The target is cysteinyl-tRNA synthetase from Planctomycetia.

Target sequence: MTTITEGALAFDFPEGWHAAKYDKWIFYLNHFQNVFGGAKGVDILAINPNRHLWLIEVKDYRARPRQKARQLVEEVAIKVRDSLAGLAAARLRATDSDEVKMANRALSCRDMKVVLHLEQPIKPTRLHPIEDVSKLIQKLKQLLRAIDFHPRVTNRSEGNQFGWEVREV

Starting minibinder sequence: MLSKDERFTAIFFLFEKLKILNEEEIKLDREGAEGNEDAKELSRDVQRLMAVVIKLMKKIAREDS

In silico complex, binder last:
């Protein structure tokens, strides 16, 4: 089991999965993030036993005002596309052997799956309104259809839909 | 057979192109959302091109496998 922490959340991936916190890779931090005005990256990469590459972005709006929906989905789309470029670059130039291995596995996957893990306030306030998840999914599909026809938006309350567990830390 | 440095250089330039296409795609998507049907279609064309660029980067990165 591999556990990856993102803010107040822990992502638990079962045996047979490979997972990494991509935006903490030595390659990303020391080299890739600074190219071309700033290369972006998703929070978590995961590969399941069926060789699906999961690109996971985490947003926790429980304590802060949300971004506009269009800005959020544009950010996710940029992070996903930049991460795919970063995996190609890391395969060739990452100095950490685990990063090279993960990049090689990711590039060999059958397909790509995009997840926005979104935590919103339980009760909306003026400062923390509830975002319409179905509209987010529709907008993500519009921007990402060439990569993933069925991008997902999820939270802890929706349980184990994709094969990993998420808990508060 | 391209060297590792030549492959990295190719990926680097393809990523430069990808960043430009990302900005163009977002601009066109916003214009399409405002009612410009030509921009909507161009946005889809740019998305398809970005997919090809990503595929090329993957192929170049894996050339020795």
């Amino acid at each position: 089991m591999t556990t990856i922490t993102e803010g107040a959340l822990a992502f638990d991936f079962p045996e047979g999965w490979h997972a990494a916190k991509y935006d903490k890779w030595i390659f990303y931090l020391n080299h890739f993030q600074n190219v071309f005005g700033g290369a972006k990256g998703v929070d978590i990469l995961a590969i399941n036993p069926n060789r699906h590459l999961w690109l996971i972005e985490v947003k926790d709006y429980r304590a802060r005002p949300r971004q506009k929906a269009r800005q959020l989905v544009e950010e996710v789309a940029i992070k996903v596309r930049d991460s795919l470029a970063g995996l190609a670059a890391a395969r060739l130039r990452a100095t950490d052997s685990d990063e090279v291995k993960m990049a090689n596995r990711a590039l060999s996957c059958r397909d790509m799956k995009v997840v926005l893990h979104l935590e919103q306030p339980i009760k909306p306030t003026r400062l923390h309104p509830i975002e319409d998840v179905s509209k987010l999914i529709q907008k993500l599909k519009q921007l990402l259809r060439a990569i993933d026809f069925h991008p997902r938006v999820t939270n802890r309350s929706e349980g184990n839909q994709f094969g990993w567990e998420v808990r508060e830390v | 057979m391209l060297s590792k440095d030549e492959r990295f250089t190719a990926i680097f330039f393809l990523f430069e192109k990808l960043k430009i296409l990302n900005e163009e795609e977002i601009k066109l998507d916003r214009e399409g959302a405002e009612g410009n049907e030509d921009a909507k279609e161009l946005s889809r064309d740019v998305q398809r091109l970005m997919a090809v660029v990503i595929k090329l980067m993957k192929k170049i990165a894996r050339e020795d496998s």

All structures and binding effects described here are computed predictions, not measurements.

## Round 1: p.Phe15Ile and p.Asn22Arg

On the binder's first helix, Phe15 nestles among target Phe32, Val35, Phe36, Ala39, Asp82 and Ala85, while Asn22 hydrogen-bonds to target Arg81 and Asp82. In predicted binding, the variant is severely impaired, so the starting sequence remains the working design. Arg22 forms a salt bridge with Asp82, but Ile15 reaches only Phe32, Phe36 and Ala85. An underfilled pocket may outweigh the new charge pair.

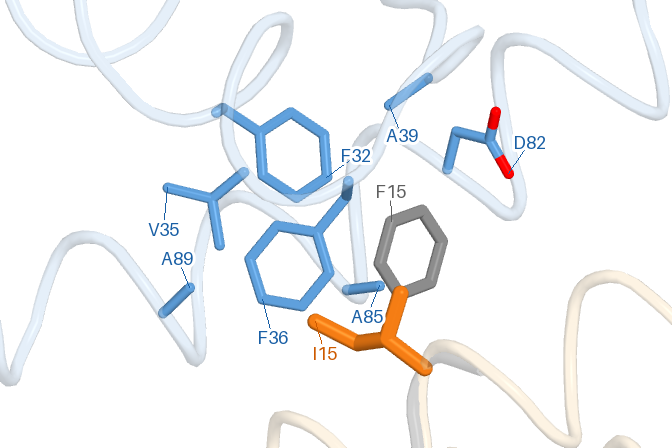
The p.Phe15Ile site, with the old side chain gray, the new one orange, and target residues including Phe32, Phe36 and Ala85 blue. Each close-up shows one of several predicted models, with close polar atoms joined by dashes; only those that persist from model to model count as bonds in the text.

## Round 2: p.Met50Lys and p.Ile54Val

On the second helix, Met50 rests against target Arg81, and Ile54 against target Leu84. Relative to the working design, the pair greatly weakens the modelled association and is dropped. Both replacements merely graze the target, and binder Asn22 loses its hydrogen bonds. Lysine probably sits poorly near an arginine, while valine offers less hydrophobic bulk.

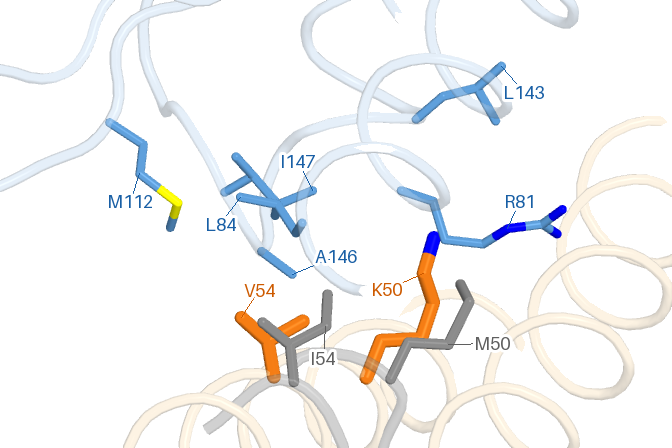
Mutations p.Met50Lys and p.Ile54Val with target Arg81, Leu84, Met112 and Leu143.

## Round 3: p.Ile11Glu, p.Phe15Val and p.Lys58Ala

Ile11 covers target Ala88, Ala89 and Leu92, Phe15 fills its pocket, and Lys58 touches target Leu107. According to the prediction, these mutations make the binder far worse at holding the target, and they are discarded. No reliable binding pose emerges, so there are no contacts to interpret, though losing the ring at 15 is again a suspect.

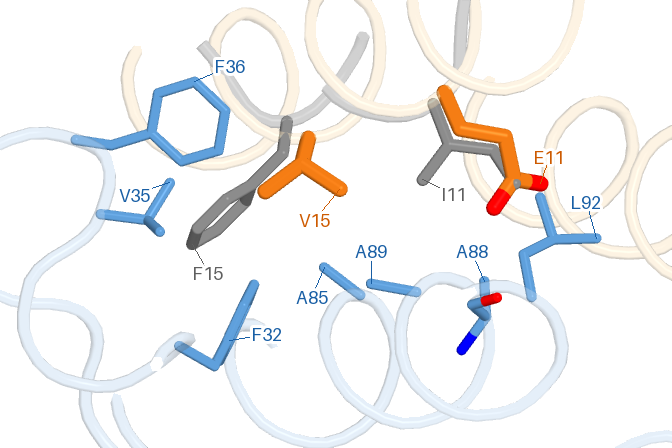
Mutations p.Phe15Val and p.Ile11Glu with target Phe32, Phe36, Ala88 and Leu92.

## Round 4: p.Phe12Met and p.Asn22Leu

Phe12 lies on target Val35 and Phe36, and Asn22 bonds to target Arg81 and Asp82. Predicted binding is improved, and this variant becomes the working design. Met12 additionally reaches target Phe32, while Leu22 settles against target Ala77, Ile78 and Arg81. Better nonpolar packing apparently repays the lost hydrogen bonds and the salt bridges that binder Lys19 and Glu25 give up, although neither mutation can be credited alone.

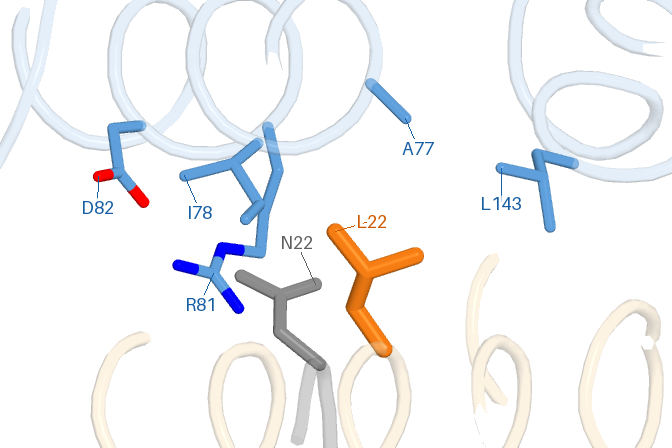
The p.Asn22Leu site with target Ala77, Ile78, Arg81 and Asp82.

## Round 5: p.Arg7Gln and p.Ile11Val

Arg7 and Ile11 both touch target Leu92, with Ile11 also covering Ala88 and Ala89. The pair leaves the computed association about where it was and is not kept. Gln7 and Val11 preserve those contacts, which probably explains the tolerance.

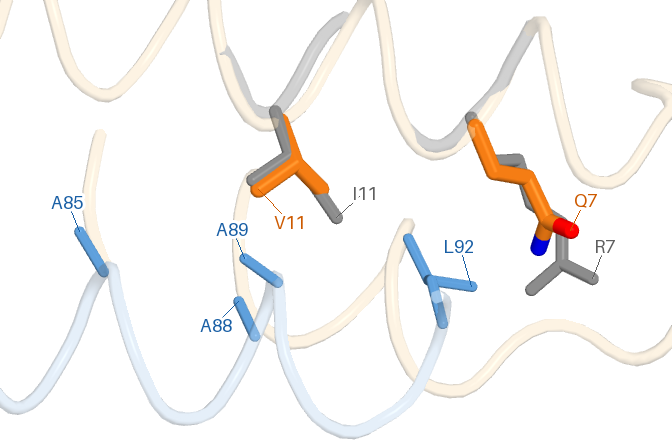
Mutations p.Arg7Gln and p.Ile11Val with target Ala88, Ala89 and Leu92.

## Round 6: p.Ile11Lys and p.Ile26Glu

Ile11 sits on that same patch, and Ile26 meets target Glu74, Ile78 and Leu143. The prediction makes this binder far worse at holding the target, so the working design stands. The variant cannot be placed with confidence. Both mutations put charge where hydrocarbon was packed, and Glu26 might also be repelled by Glu74.

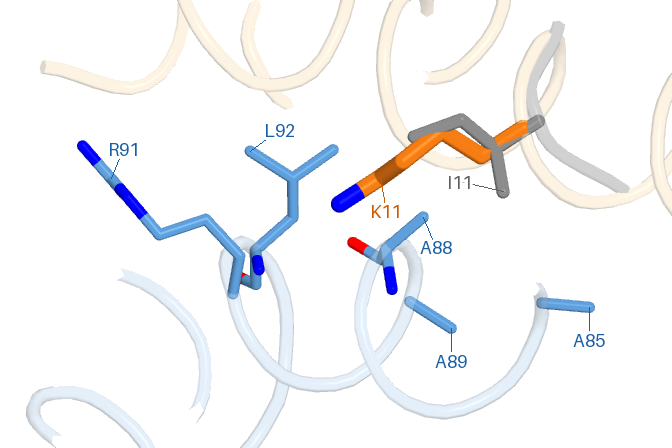
The p.Ile11Lys site, with the variant laid onto the earlier design's pose beside target Ala88, Ala89 and Leu92.

## Round 7: p.Phe15Tyr and p.Ala51Ser

Phe15 occupies the pocket bordered by target Asp82, and Ala51 touches target Ala146. Binding is predicted to be essentially unchanged, and neither mutation is carried forward. Tyr15 keeps the pocket contacts and adds a hydrogen bond to Asp82, while Ser51 only brushes Ala146. The new bond may simply repay the cost of taking a hydroxyl out of water.

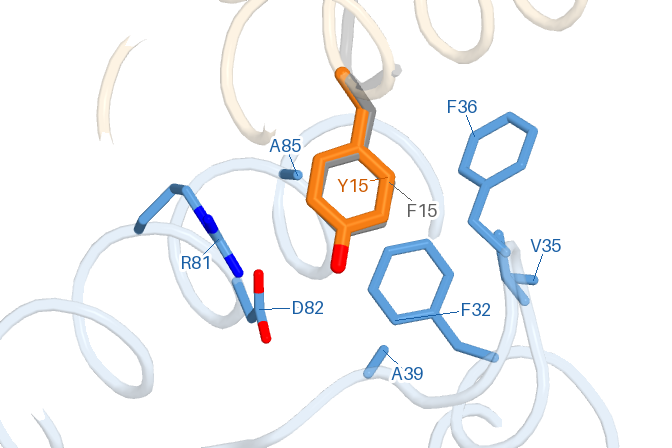
The p.Phe15Tyr site with target Phe32, Phe36 and Asp82.

## Round 8: p.Leu18Tyr and p.Gln47Trp

Leu18 leans on target Arg81, and Gln47 hydrogen-bonds to the target backbone at Gln142, Leu143, Arg145 and Ala146. Compared with the working design, the pair weakens the predicted association and is set aside. Tyr18 still meets Arg81, while Trp47 lies against Arg145 and Ala146 without those bonds. Binder Ile54 also loses target Leu84, suggesting that the added bulk disturbs the second helix's seating.

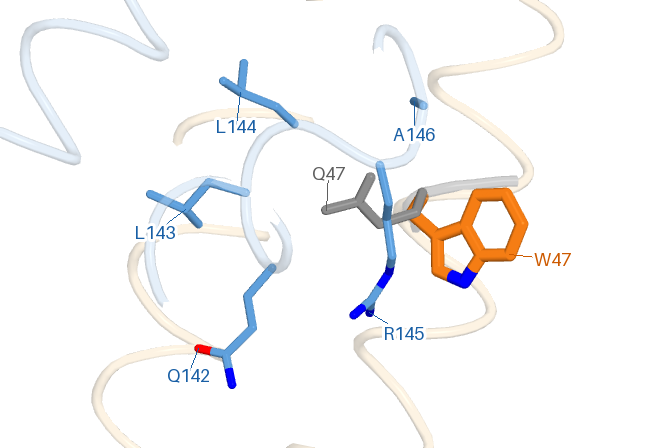
The p.Gln47Trp site with target Gln142 through Ala146.

## Round 9: p.Met12Ile, p.Leu22Lys and p.Arg30Ile

Met12 touches target Phe32, Val35 and Phe36, Leu22 covers target Ala77, Ile78 and Arg81, and Arg30 pairs with target Glu74. As modelled, the binder becomes much worse at holding the target, and the set is rejected. Ile12 loses Phe32, Ile30 loses the salt bridge, and Lys22 leaves Ala77 and Ile78 to bond with the backbone of target Leu143. Undoing the packing gained in round 4 probably contributes.

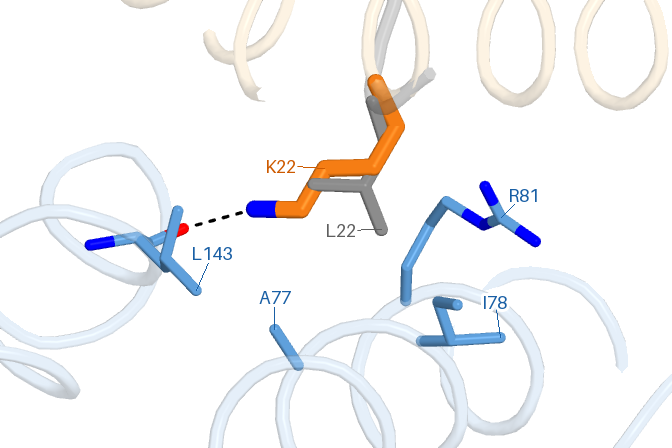
The p.Leu22Lys site with target Ala77, Ile78, Arg81 and Leu143.

## Round 10: p.Phe8Val and p.Phe15Trp

Phe8 lies across target Ala89 and Arg93, with Phe15 in its pocket two turns along. The variant's computed binding is impaired, so it is not adopted. Trp15 retains the pocket contacts and bonds to target Asp82, while Val8 trades Ala89 for Leu92, and binder Ile11 and Met12 lose some packing. Either the smaller residue at 8 or the larger ring at 15 could be loosening this stretch.

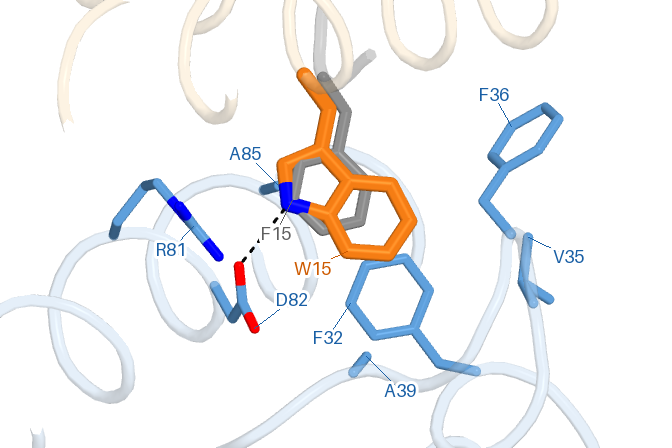
The p.Phe15Trp site with target Phe32, Val35, Phe36 and Asp82.

## Round 11: p.Glu16Trp, p.Ile26Tyr and p.Ala61Phe

Glu16 touches target Phe36, Ile26 meets target Glu74, Ile78 and Leu143, and Ala61 faces target Ala88 and Arg91. Together the mutations sharply weaken the predicted association and are dropped. No dependable pose is found. Every replacement is a larger aromatic, so crowding is plausible, but it cannot be traced to one site.

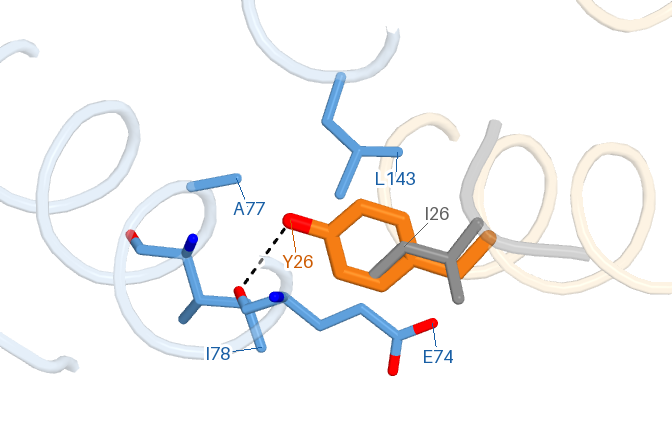
The p.Ile26Tyr site with target Glu74, Ala77, Ile78 and Leu143.

## Round 12: p.Met12Val and p.Lys19Tyr

Met12 covers target Phe32, Val35 and Phe36, while Lys19 touches target Phe36 and Arg81 and bonds to the backbone of Gly38. The pair is expected to make the binder worse at holding the target and is not kept. Val12 scarcely reaches Phe36, and Tyr19 retains only Arg81. Both changes seem to loosen the grip on the target's Phe36 loop.

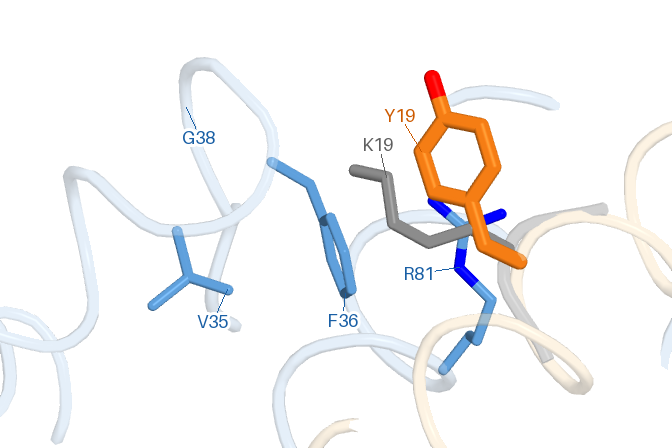
The p.Lys19Tyr site with target Val35, Phe36, Gly38 and Arg81.

## Round 13: p.Leu18Pro and p.Leu22Trp

Both leucines contact target Arg81, and Leu22 also covers Ala77 and Ile78. Predicted binding is badly impaired, leaving the working design in place. Pro18 makes no consistent contact, and Trp22 keeps only Arg81. Proline probably distorts the helix, and tryptophan may be too large for the leucine's niche.

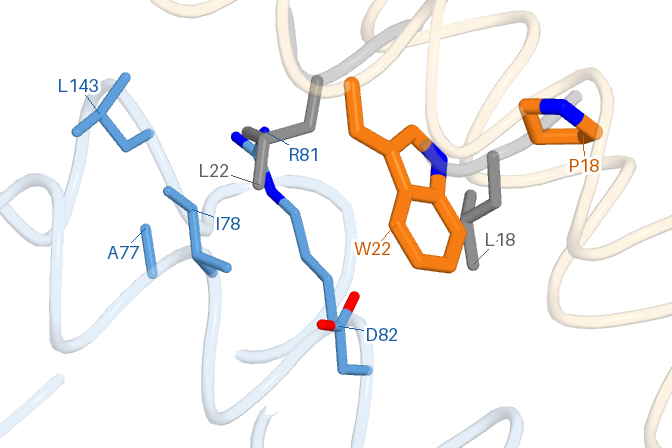
Mutations p.Leu18Pro and p.Leu22Trp with target Ala77, Ile78 and Arg81.

## Round 14: p.Arg7Asn, p.Ile11Asp and p.Glu25Ser

Arg7 and Ile11 share the patch around target Leu92, and Glu25 rests on target Leu143. The set does not appreciably alter the modelled association and is not retained. Asp11 touches only target Ala88, while Asn7 and Ser25 make glancing contacts. Since position 11 can accept a charge, the accompanying mutations become likelier causes of the losses in rounds 3 and 6.

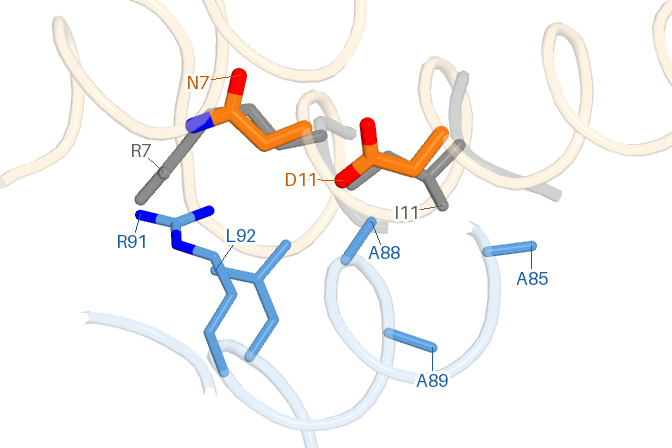
Mutations p.Arg7Asn and p.Ile11Asp with target Ala88, Ala89 and Leu92.

## Round 15: p.Arg7Glu, p.Phe15Leu and p.Ile26Pro

Arg7 touches target Leu92, Phe15 fills its pocket, and Ile26 lies among target Glu74, Ile78 and Leu143. According to the prediction, this binder is far worse at holding the target, and it is discarded. Its placement is too uncertain to read contacts from. Removing the ring and putting proline within a helix are both plausible causes.

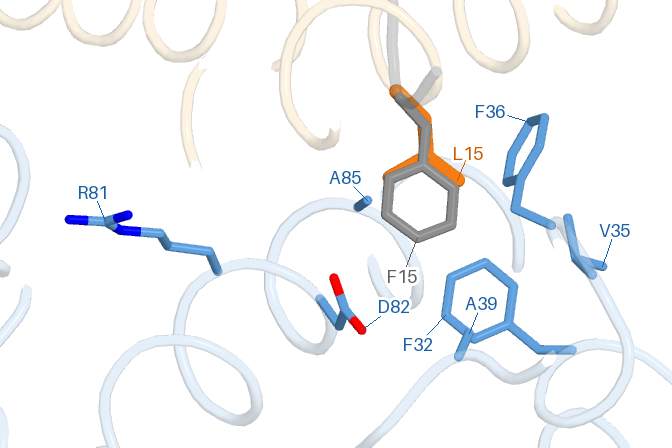
The p.Phe15Leu site with target Phe32, Phe36, Ala39 and Ala85.

## Round 16: p.Glu25Leu, p.Gln47Thr and p.Arg62Met

Glu25 touches target Leu143, Gln47 bonds to the nearby target backbone, and Arg62 lies on target Leu107. Computed binding is improved, and this becomes the working design. Leu25 stays on Leu143, Thr47 sits against target Arg145 and Ala146, and Met62 contacts target Arg91 as well as Leu107. Matching the target's leucines with nonpolar partners is a likely benefit, though the mutations are not tested separately. The backbone bonds from 47 disappear here too, so their loss alone is unlikely to explain round 8.

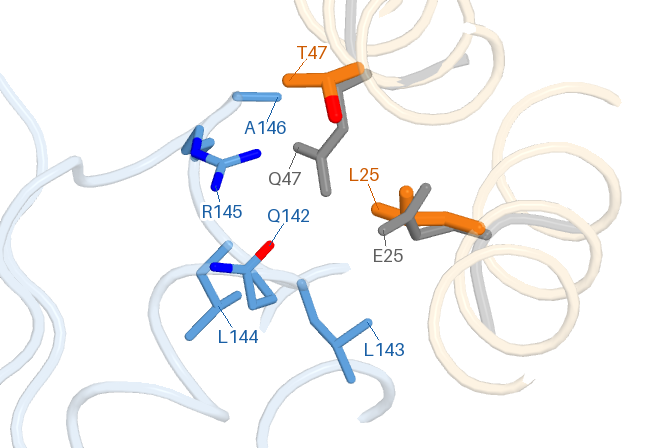
Mutations p.Glu25Leu and p.Gln47Thr with target Gln142 through Ala146.

## Round 17: p.Asp5Ser, p.Phe15Tyr and p.Leu22Lys

Asp5 forms a salt bridge with target Arg93, Phe15 sits in its pocket, and Leu22 covers target Ala77, Ile78 and Arg81. Relative to the working design, the set greatly weakens the predicted association and is rejected. Ser5 loses the bridge, Tyr15 again bonds to target Asp82, and Lys22 gives up Ile78 while bonding to the backbone of target Leu143. Because tyrosine is tolerated in round 7, suspicion falls on the other two mutations.

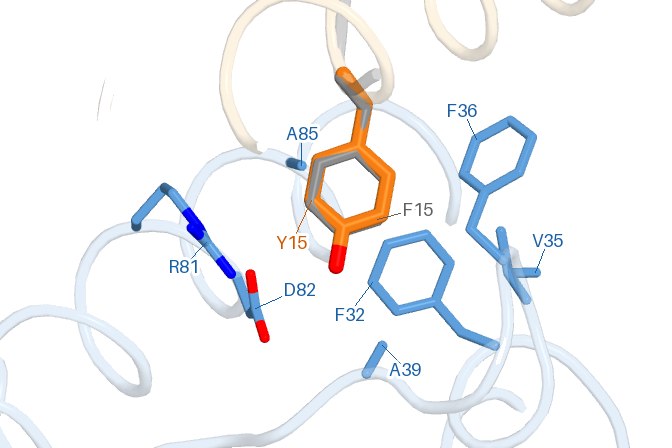
The p.Phe15Tyr site with target Phe32, Phe36, Asp82 and Ala85.

## Round 18: p.Arg7Leu, p.Phe8Ile and p.Ala61Gly

Arg7 touches target Leu92, Phe8 covers target Ala89 and Arg93, and Ala61 meets target Ala88. The mutations are predicted to make the binder much worse at holding the target and are not kept. Without a trustworthy pose, contacts cannot explain the loss. Isoleucine may replace the ring poorly, and glycine may destabilize the second helix.

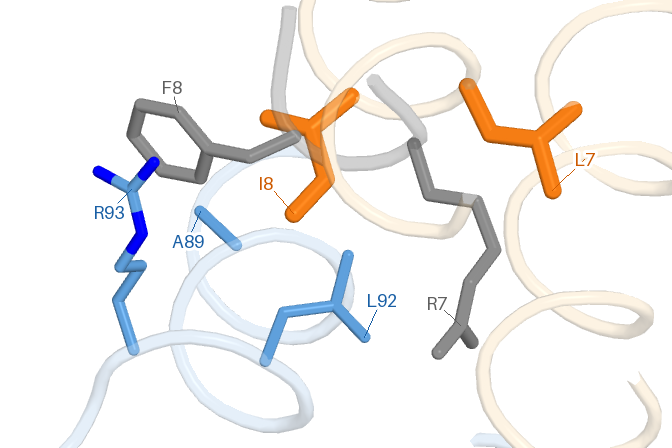
Mutations p.Arg7Leu and p.Phe8Ile, with the variant laid onto the earlier design's pose beside target Ala89, Leu92 and Arg93.

## The final design and what the target favors

The best design comes from round 16 and carries p.Phe12Met, p.Asn22Leu, p.Glu25Leu, p.Gln47Thr and p.Arg62Met. It is predicted to bind better than the start, with a confidently modelled interface.

Final sequence: MLSKDERFTAIMFLFEKLKILLEELIKLDREGAEGNEDAKELSRDVTRLMAVVIKLMKKIAMEDS

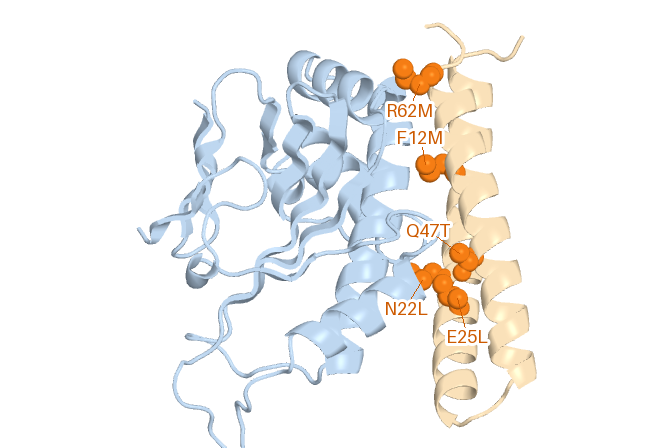
The whole final complex, with the target pale blue, the binder pale orange, and side chains that differ from the start as orange spheres.

The predictions favor a largely nonpolar face along the binder's first helix, though every preference is inferred from combined mutations. Position 15 wants phenylalanine or tyrosine in the pocket by target Phe32 and Phe36. Methionine at 12 and lysine at 19 hold the adjoining loop, leucine at 22 covers target Ala77 and Ile78, and leucine at 25 and isoleucine at 26 meet target Leu143. Binder Phe8 is worth keeping, as are the salt bridges from Asp5 and Arg30 to target Arg93 and Glu74.

On the second helix, the predictions favor retaining Met50, Ile54 and Ala61, with compact threonine at 47 and methionine at 62. Positions 7 and 11 on the first helix appear comparatively forgiving. The changes to avoid are aliphatic residues at 15, positive charge or great bulk at 22, β-branched residues at 8 or 12, replacement of Ile26, and proline within the first helix.